# Substitutions in an antibody Fv against a Cyclobacteriaceae toxin

The target was a toxin from Cyclobacteriaceae, possibly a single domain of it.

Target sequence (residues cited without a chain label): MGDYKLSNAAKRDLSSIYEFGIETFGIHQARIYLNKLHKAFLILAENRELGHDVSEFAEGLRRYIFDSHAIFYLPIDSGVFIVRVLGQQMDYKKHIK

Starting Fv, heavy (HC) and light (LC) chains, each numbered sequentially: VH: QVQLVQSGAEVKKPGSSVKVSCKASGGTFDFRFISWVRQAPGQGLEWMGWINPSRGTTNYAQKFQGRVIITADESSNTAYMELNSLKSEDTAVYYCAKHHAEIDFGGFPYYVGALDIWGQGTMVTVSS VL: DIVLTQTPLSLPVSLGDQASISCRSSQSLLYDDDDDLFHWYLQKPGQSPKLLIYKASERFSGVPDRFSGSGSGTDFTLKISRVEAEDLGVYFCSQVSDRFVTTFGAGTKLELK

The two are predicted to dock like this:
Amino acid sequence: MGDYKLSNAAKRDLSSIYEFGIETFGIHQARIYLNKLHKAFLILAENRELGHDVSEFAEGLRRYIFDSHAIFYLPIDSGVFIVRVLGQQMDYKKHIK
Amino acid sequence: QVQLVQSGAEVKKPGSSVKVSCKASGGTFDFRFISWVRQAPGQGLEWMGWINPSRGTTNYAQKFQGRVIITADESSNTAYMELNSLKSEDTAVYYCAKHHAEIDFGGFPYYVGALDIWGQGTMVTVSS
Amino acid sequence: DIVLTQTPLSLPVSLGDQASISCRSSQSLLYDDDDDLFHWYLQKPGQSPKLLIYKASERFSGVPDRFSGSGSGTDFTLKISRVEAEDLGVYFCSQVSDRFVTTFGAGTKLELK
């Protein structure tokens, strides 16, 4: 059973998504969306090749589109390492190390 | 440890305004949601509103809408609550309180509205 | 608007007694995880409130294991297995709703007989 780990930047991305959700849609909708993201991360941990190869941004980096966000991750031995969770319209070069 | 230190007691006349400060100090600063709660003498707790200092957003209890203004200065780690058009029934102790960050989803900070650190309270007395 | 009804409003005890405090919400919000938005606070005489139990059943850091929270939906209970002098004060339940609107119960005063 694969698992996922969050980078510090991804943790901040999730906090921003959650806070925006609370303020805009309410706590119940924000929690629902956060649970959907959690399930998406687990799916990626079980299926590490599911996202698109985006090695042009960083070696081994993959991108998976989920709803209104792009999940950037690296496959690791234990599952996946979530690097960023960015809005689909963002300039990924500016936000990827 | 983070502490919330509030400004001192105030005596006000009806129709005036009061502005109470709440300064965060000590420890690692993590200041996402600050609520203001008041307590009239011998009475229960009444939530007034919150501010998210990093986003500059607020939400006020309907009872206080139009009379309360909650602000924050992130550079000084200070939140403020201003209550206008004071009445005698606004006599209360006013608290600021920080929202607790629960760790969930692989270490991500997560909020459920629990208030874990409270200021010492500021007595505001409104009398003729 | 949510109304939280605490019972009893005053609970006289002897030290060493078991104590039980109820809090009932006027509305079910129709969400499976509403229990996570329900919290308990203790206010000792002359002090600020302190978080005691959050997410209905989780003890906050430093809270003794004689305190327990339970319940779901509209009915929540705080129990103290053996009351000590430091437990005296007013207990408030709270429920958080959309956009972090917070409602408090009226309080239950735990006091010596």
């Amino acid at each position: 059973m694969g698992d996922y780990k969050l980078s510090n930047a991804a943790k901040r991305d999730l906090s921003s998504i959650y806070e925006f959700g609370i303020e805009t849609f309410g706590i119940h909708q924000a929690r629902i969306y956060l649970n959907k993201l959690h399930k998406a991360f687990l799916i990626l941990a079980e299926n590490r090749e599911l996202g698109h190869d985006v090695s042009e941004f960083a070696e081994g980096l993959r991108r998976y589109i989920f709803d209104s966000h792009a999940i950037f991750y690296l496959p690791i031995d234990s599952g996946v390492f979530i690097v960023r969770v960015l809005g689909q319209q963002m300039d990924y070069k500016k936000h990827i190390k | 440890q983070v502490q919330l230190v509030q400004s001192g007691a105030e005596v006000k006349k009806p129709g005036s305004s009061v502005k109470v400060s709440c300064k965060a100090s000590g420890g690692t600063f993590d200041f996402r949601f600050i609520s203001w709660v008041r307590q009239a003498p011998g009475q229960g707790l009444e939530w007034m509103g919150w501010i998210n200092p990093s986003r500059g957003t607020t939400n006020y209890a309907q009872k206080f809408q139009g009379r309360v203004i909650i602000t924050a200065d992130e550079s000084s780690n200070t939140a403020y609550m201003e209550l206008n058009s004071l009445k005698s029934e606004d006599t209360a102790v006013y608290y600021c309180a920080k929202h607790h960050a629960e760790i969930d989803f692989g270490g991500f900070p997560y909020y459920v509205g629990a208030l874990d650190i409270w200021g010492q309270g500021t007595m505001v007395t409104v009398s003729s | 608007d949510i109304v939280l009804t605490q019972t009893p409003l005053s609970l006289p005890v002897s030290l060493g007694d078991q104590a039980s405090i109820s809090c009932r919400s006027s509305q079910s919000l129709l969400y499976d995880d509403d229990d996570d938005l329900f919290h308990w606070y203790l206010q000792k005489p002359g002090q600020s409130p302190k978080l005691l139990i959050y997410k209905a059943s989780e003890r906050f850091s430093g809270v003794p294991d004689r305190f327990s929270g339970s319940g779901s939906g509209t009915d929540f209970t705080l129990k103290i297995s053996r009351v000590e002098a430091e437990d005296l004060g007013v207990y408030f339940c709270s429920q958080v709703s959309d956009r972090f609107v917070t409602t408090f119960g009226a309080g239950t005063k735990l006091e010596l007989k």

Nothing was measured: every structure and effect described here came from a prediction model.

## 1. LC L37→N

LC L37→N was predicted to be tolerated, with essentially no change. The leucine in CDR-L1 had rested against target I27, whereas asparagine only grazed H28. Nearby, LC D34 exchanged a hydrogen bond to H28 for a salt bridge with R31, which may have compensated. The starting design remained the incumbent.

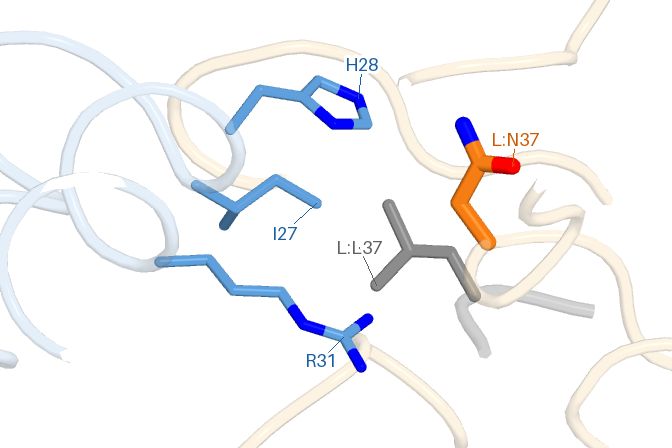
LC L37→N near I27, H28 and R31, with the old side chain gray, the new one orange and target residues blue. Only one of the repeated predictions is pictured each time, with dashes for its possible hydrogen bonds; the discussion ignores those that don't recur across predictions.

## 2. HC F108→R, HC Y110→L, LC D98→N, LC F100→L

With HC F108→R, HC Y110→L, LC D98→N and LC F100→L, predicted affinity increased. In CDR-H3, arginine gave up the phenylalanine's contacts with L14, S15 and L34 and hydrogen-bonded to H38. HC L110 merely brushed R31, where tyrosine had made a hydrogen bond and also covered Y18 and L34.

In CDR-L3, LC L100 kept the contacts with I22 and I27, while LC N98 added hydrogen bonds to the backbone of I27 and H28. An amide can donate hydrogen bonds as aspartate cannot, but no substitution could be credited alone. All four entered the new incumbent.

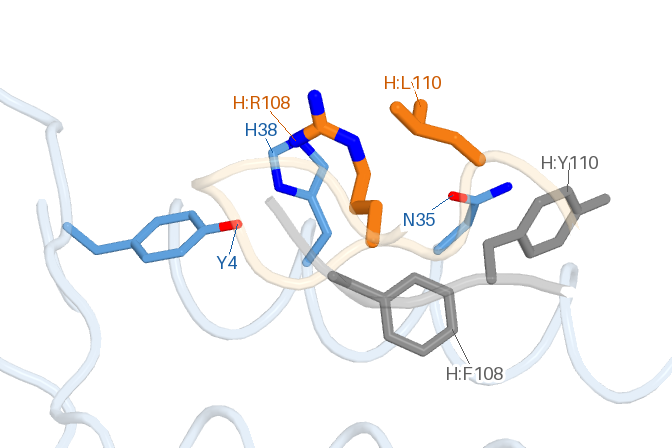
HC F108→R and HC Y110→L with Y4, N35 and H38, the old binder overlaid on the new pose.

## 3. HC R32→Y, F33→L, F105→W, Y111→V

Combining HC R32→Y, F33→L, F105→W and Y111→V was predicted to be damaging. Tryptophan reached the hydrophobic L6, L14 and L34, and valine made no lasting contact. In CDR-H1, tyrosine replaced a salt bridge to E19 with a hydrogen bond to its backbone, and leucine lost most of the phenylalanine's hold on E19, I22 and E23. Those losses may have outweighed the tryptophan's gains.

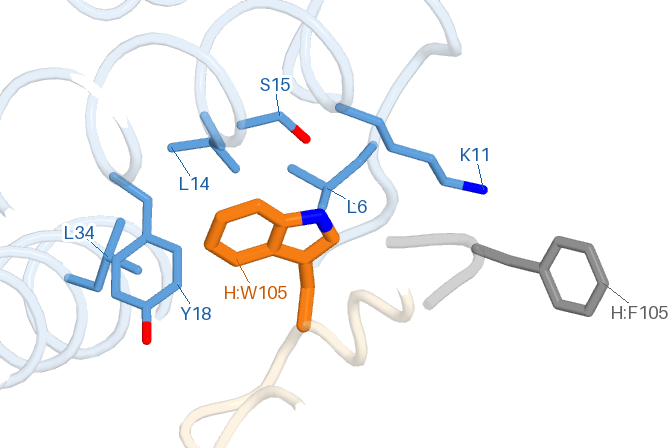
HC F105→W with L6, K11, L14, S15, Y18 and L34, the old binder overlaid on the new pose.

## 4. HC F33→K, HC G106→M, HC R108→T, LC R99→L

Predicted affinity was lower for HC F33→K, HC G106→M, HC R108→T and LC R99→L. Methionine found L34, H38 and F41, and threonine lay against L14 and S15. However, lysine kept none of the ring's contacts, and leucine, now beside I22, lacked the arginine's hydrogen bond to the T24 backbone. The pose also shifted, making blame hard to assign.

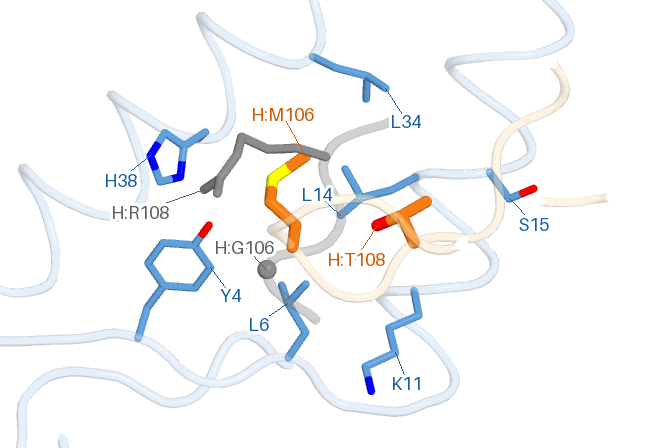
HC G106→M and HC R108→T with Y4, L6, K11, L14, S15, L34 and H38.

## 5. HC R55→K, HC Y111→D, LC D33→N, LC R99→K

The variant carrying HC R55→K, HC Y111→D, LC D33→N and LC R99→K had lower predicted affinity. HC D111 gained a backbone hydrogen bond to Y18, but neutralizing LC D33 removed a salt bridge with R31. HC K55 still paired with E23 but left F20, and LC K99 lost the hydrogen bond to T24. Charge alone apparently did not replace arginine's broad guanidinium group.

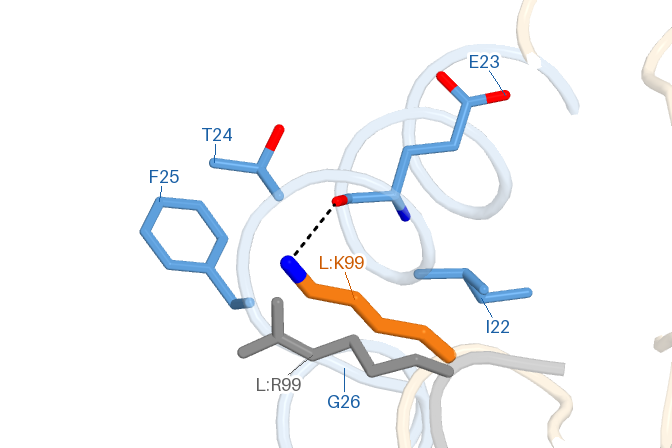
LC R99→K beside target residues I22 through G26.

## 6. HC L110→I

HC L110→I decreased predicted affinity. Isoleucine leaned on Y18, where leucine had only skimmed R31, and neighboring CDR-H3 residues gained contacts, although HC V112 left Y18 and HC F33 left I22 and E23. The contacts offered no clear explanation; branching close to the backbone may have suited this loop poorly.

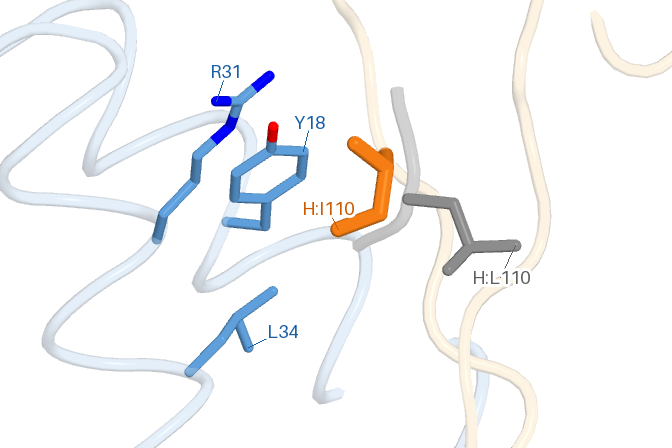
HC L110→I with Y18, R31 and L34.

## 7. HC F33→W, HC G106→L, LC Y31→V, LC N98→L

Together, HC F33→W, HC G106→L, LC Y31→V and LC N98→L were predicted to be damaging. Tryptophan preserved the phenylalanine's contacts and added a hydrogen bond to E23, while HC L106 scarcely reached H38. Valine lost the tyrosine's contact with H28, and LC L98 stayed against G26 without the hydrogen bonds to I27 and H28. The light chain's loosened grip was a plausible cause.

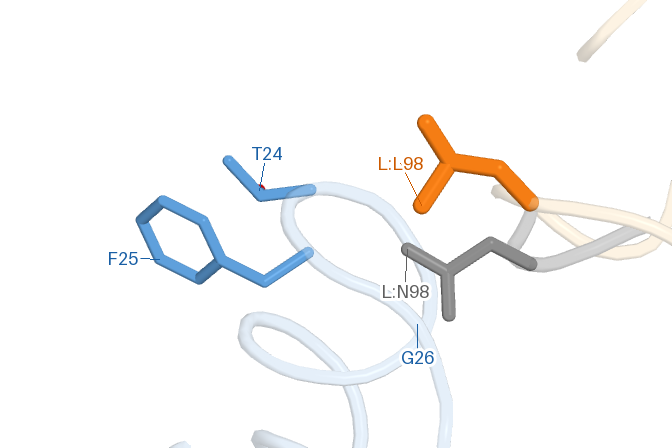
LC N98→L with T24, F25 and G26, the old binder overlaid on the new pose.

## 8. HC R32→K, HC F33→H, LC Y31→T, LC L37→E

After HC R32→K, HC F33→H, LC Y31→T and LC L37→E, predicted affinity decreased sharply. Lysine retained the E19 salt bridge, but histidine traded the phenylalanine's packing for a hydrogen bond to E23. Threonine hardly met H28, and glutamate lost the leucine's faint contact with I27. Making several nonpolar surfaces polar at once probably contributed.

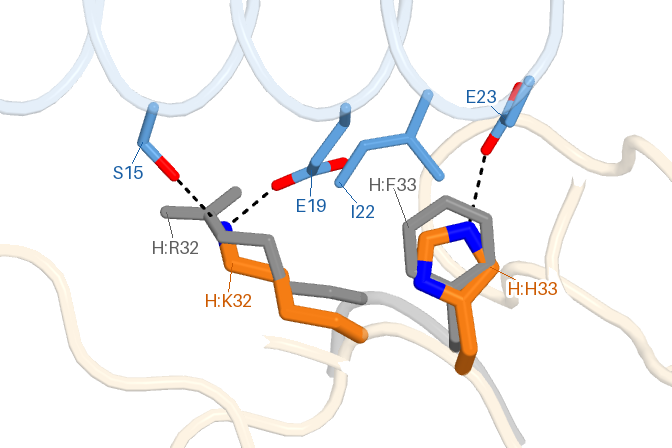
HC F33→H and HC R32→K with S15, E19, I22 and E23.

## 9. HC R108→I

HC R108→I was predicted to be advantageous. The arginine had hydrogen-bonded to H38; isoleucine instead settled against L6, K11 and L14, where a target strand met a helix. Two leucines and a lysine's aliphatic stem likely suited a compact hydrophobic partner better than a positive charge. HC F105 also gained contact with L34, and this variant became the incumbent.

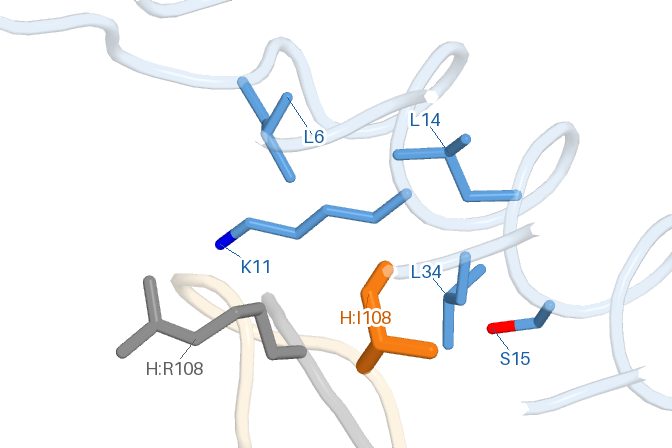
HC R108→I with L6, K11, L14, S15 and L34, the old binder overlaid on the new pose.

## 10. HC F33→H, HC R55→N, HC Y111→M, LC R99→W

HC F33→H, HC R55→N, HC Y111→M and LC R99→W gave lower predicted affinity. Methionine preserved the backbone hydrogen bond to Y18, but histidine lost E19. Asparagine reduced the E23 salt bridge to a hydrogen bond, and tryptophan spread over T24, F25 and G26, abandoning the E23 backbone. HC W50 and HC T57 also lost interactions with E23, suggesting that this glutamate's network mattered.

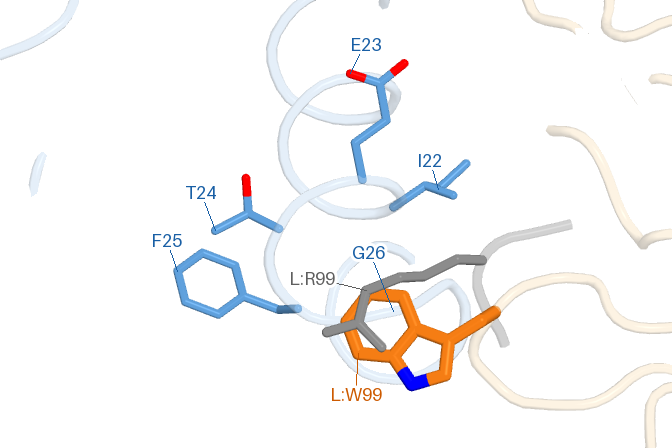
LC R99→W beside target residues I22 through G26.

## 11. HC G107→Y

On its own, HC G107→Y was predicted to be severely damaging. Tyrosine pressed against K11, which glycine had only approached, while HC I108 lost L6 and K11 and moved toward L34. The ring seemed to displace its neighbor, and the loop may also have needed glycine's backbone freedom.

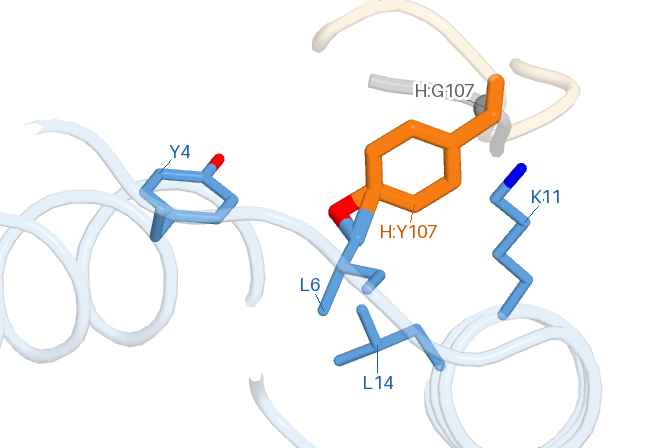
HC G107→Y with Y4, L6, K11 and L14.

## 12. HC G106→T

Predicted affinity also decreased with HC G106→T. Glycine had sat lightly by L6 and K11; threonine skimmed Y4, L6, L14, L34 and H38 without engaging any firmly. HC F105 lost L34 and HC I108 lost L6, so the added side chain apparently unsettled better contacts on either side.

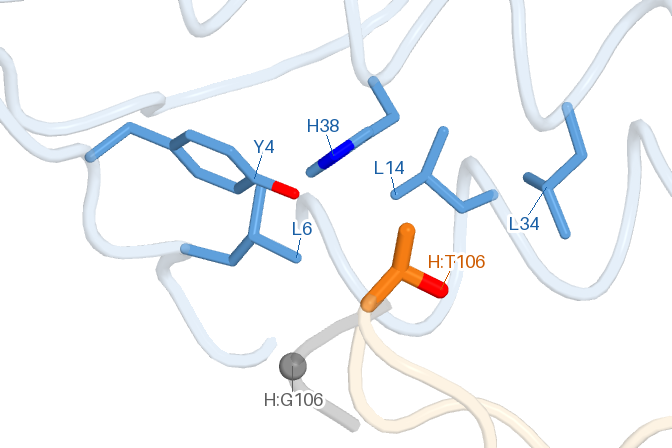
HC G106→T with Y4, L6, L14, L34 and H38.

## 13. HC N52→L, F105→Y, G107→S, Y111→N

For HC N52→L, F105→Y, G107→S and Y111→N, predicted affinity was much lower. Leucine in CDR-H2 touched E19 but could not reproduce the asparagine's hydrogen bonds to E19 and E23. Tyrosine lost the phenylalanine's contacts with L34, N35 and H38, and serine found no stable partner, although HC N111 kept the backbone bond to Y18. Weakening two regions together may explain the size of the drop.

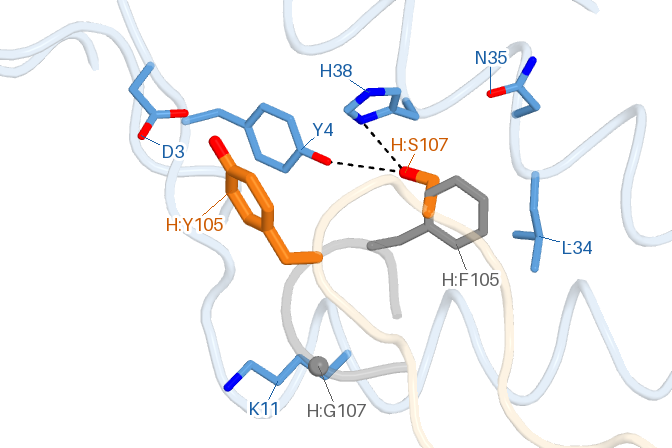
HC F105→Y and HC G107→S with D3, Y4, K11, L34, N35 and H38.

## 14. HC L110→W

The single substitution HC L110→W was predicted to be damaging. Tryptophan extended the leucine's contact with Y18 to R31 and L34. Yet the backbone hydrogen bond of HC Y111 switched from Y18 to R31, and HC I108 again lost L6. The larger ring probably pushed the loop out of its preferred position.

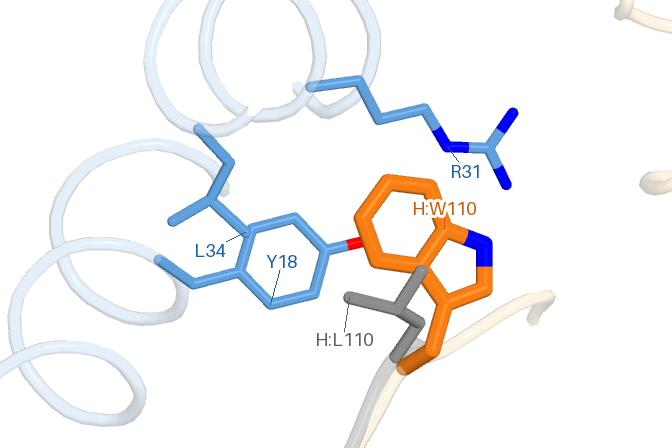
HC L110→W with Y18, R31 and L34.

## 15. HC R55→T, HC F105→E, HC Y111→I, LC Y31→D

Predicted affinity decreased with HC R55→T, HC F105→E, HC Y111→I and LC Y31→D. Isoleucine kept the backbone bond to Y18 and added packing there, and aspartate still touched H28. Threonine, however, forfeited the E23 salt bridge and contacts with E19 and F20, while glutamate left L34, N35 and H38. These two losses were the likelier causes.

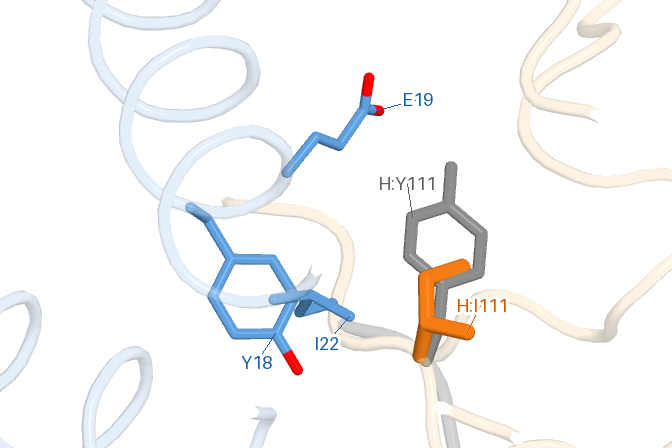
HC Y111→I with Y18, E19 and I22.

## What the predictions favored

The best design was variant 9, with far higher predicted affinity than the start and a confidently modelled interface. It carried HC F108→I, HC Y110→L, LC D98→N and LC F100→L.

Final sequence: VH: QVQLVQSGAEVKKPGSSVKVSCKASGGTFDFRFISWVRQAPGQGLEWMGWINPSRGTTNYAQKFQGRVIITADESSNTAYMELNSLKSEDTAVYYCAKHHAEIDFGGIPLYVGALDIWGQGTMVTVSS VL: DIVLTQTPLSLPVSLGDQASISCRSSQSLLYDDDDDLFHWYLQKPGQSPKLLIYKASERFSGVPDRFSGSGSGTDFTLKISRVEAEDLGVYFCSQVSNRLVTTFGAGTKLELK

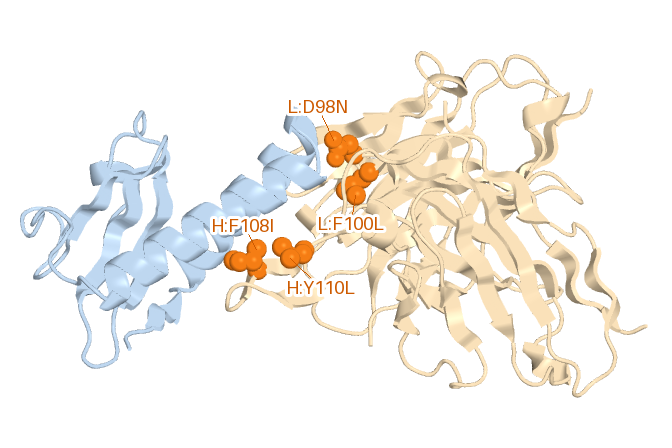
The final complex, target pale blue and binder pale orange, with side chains differing from the start as orange spheres.

The predictions favored charged and polar partners around the target's helical E19 and E23: arginines at HC 32 and 55 and hydrogen bonds from HC N52, S54 and T57, flanked by aromatic HC F33 and W50. In the light chain, D33 and D36 paired with target R31, Y31 covered target H28, L100 met target I22, and N98 and R99 bonded to the target's backbone. Support for these came mainly from contacts and combined substitutions.

The clearest preferences lay in CDR-H3: isoleucine over arginine at HC 108 against L6, K11 and L14, leucine over isoleucine or tryptophan at HC 110 beside Y18, and glycines at HC 106 and 107, with HC F105 covering L34 and H38. The predictions argued against replacing those glycines, stripping partners from E19, E23 or R31, and adding bulk that gained contacts at a neighbor's expense.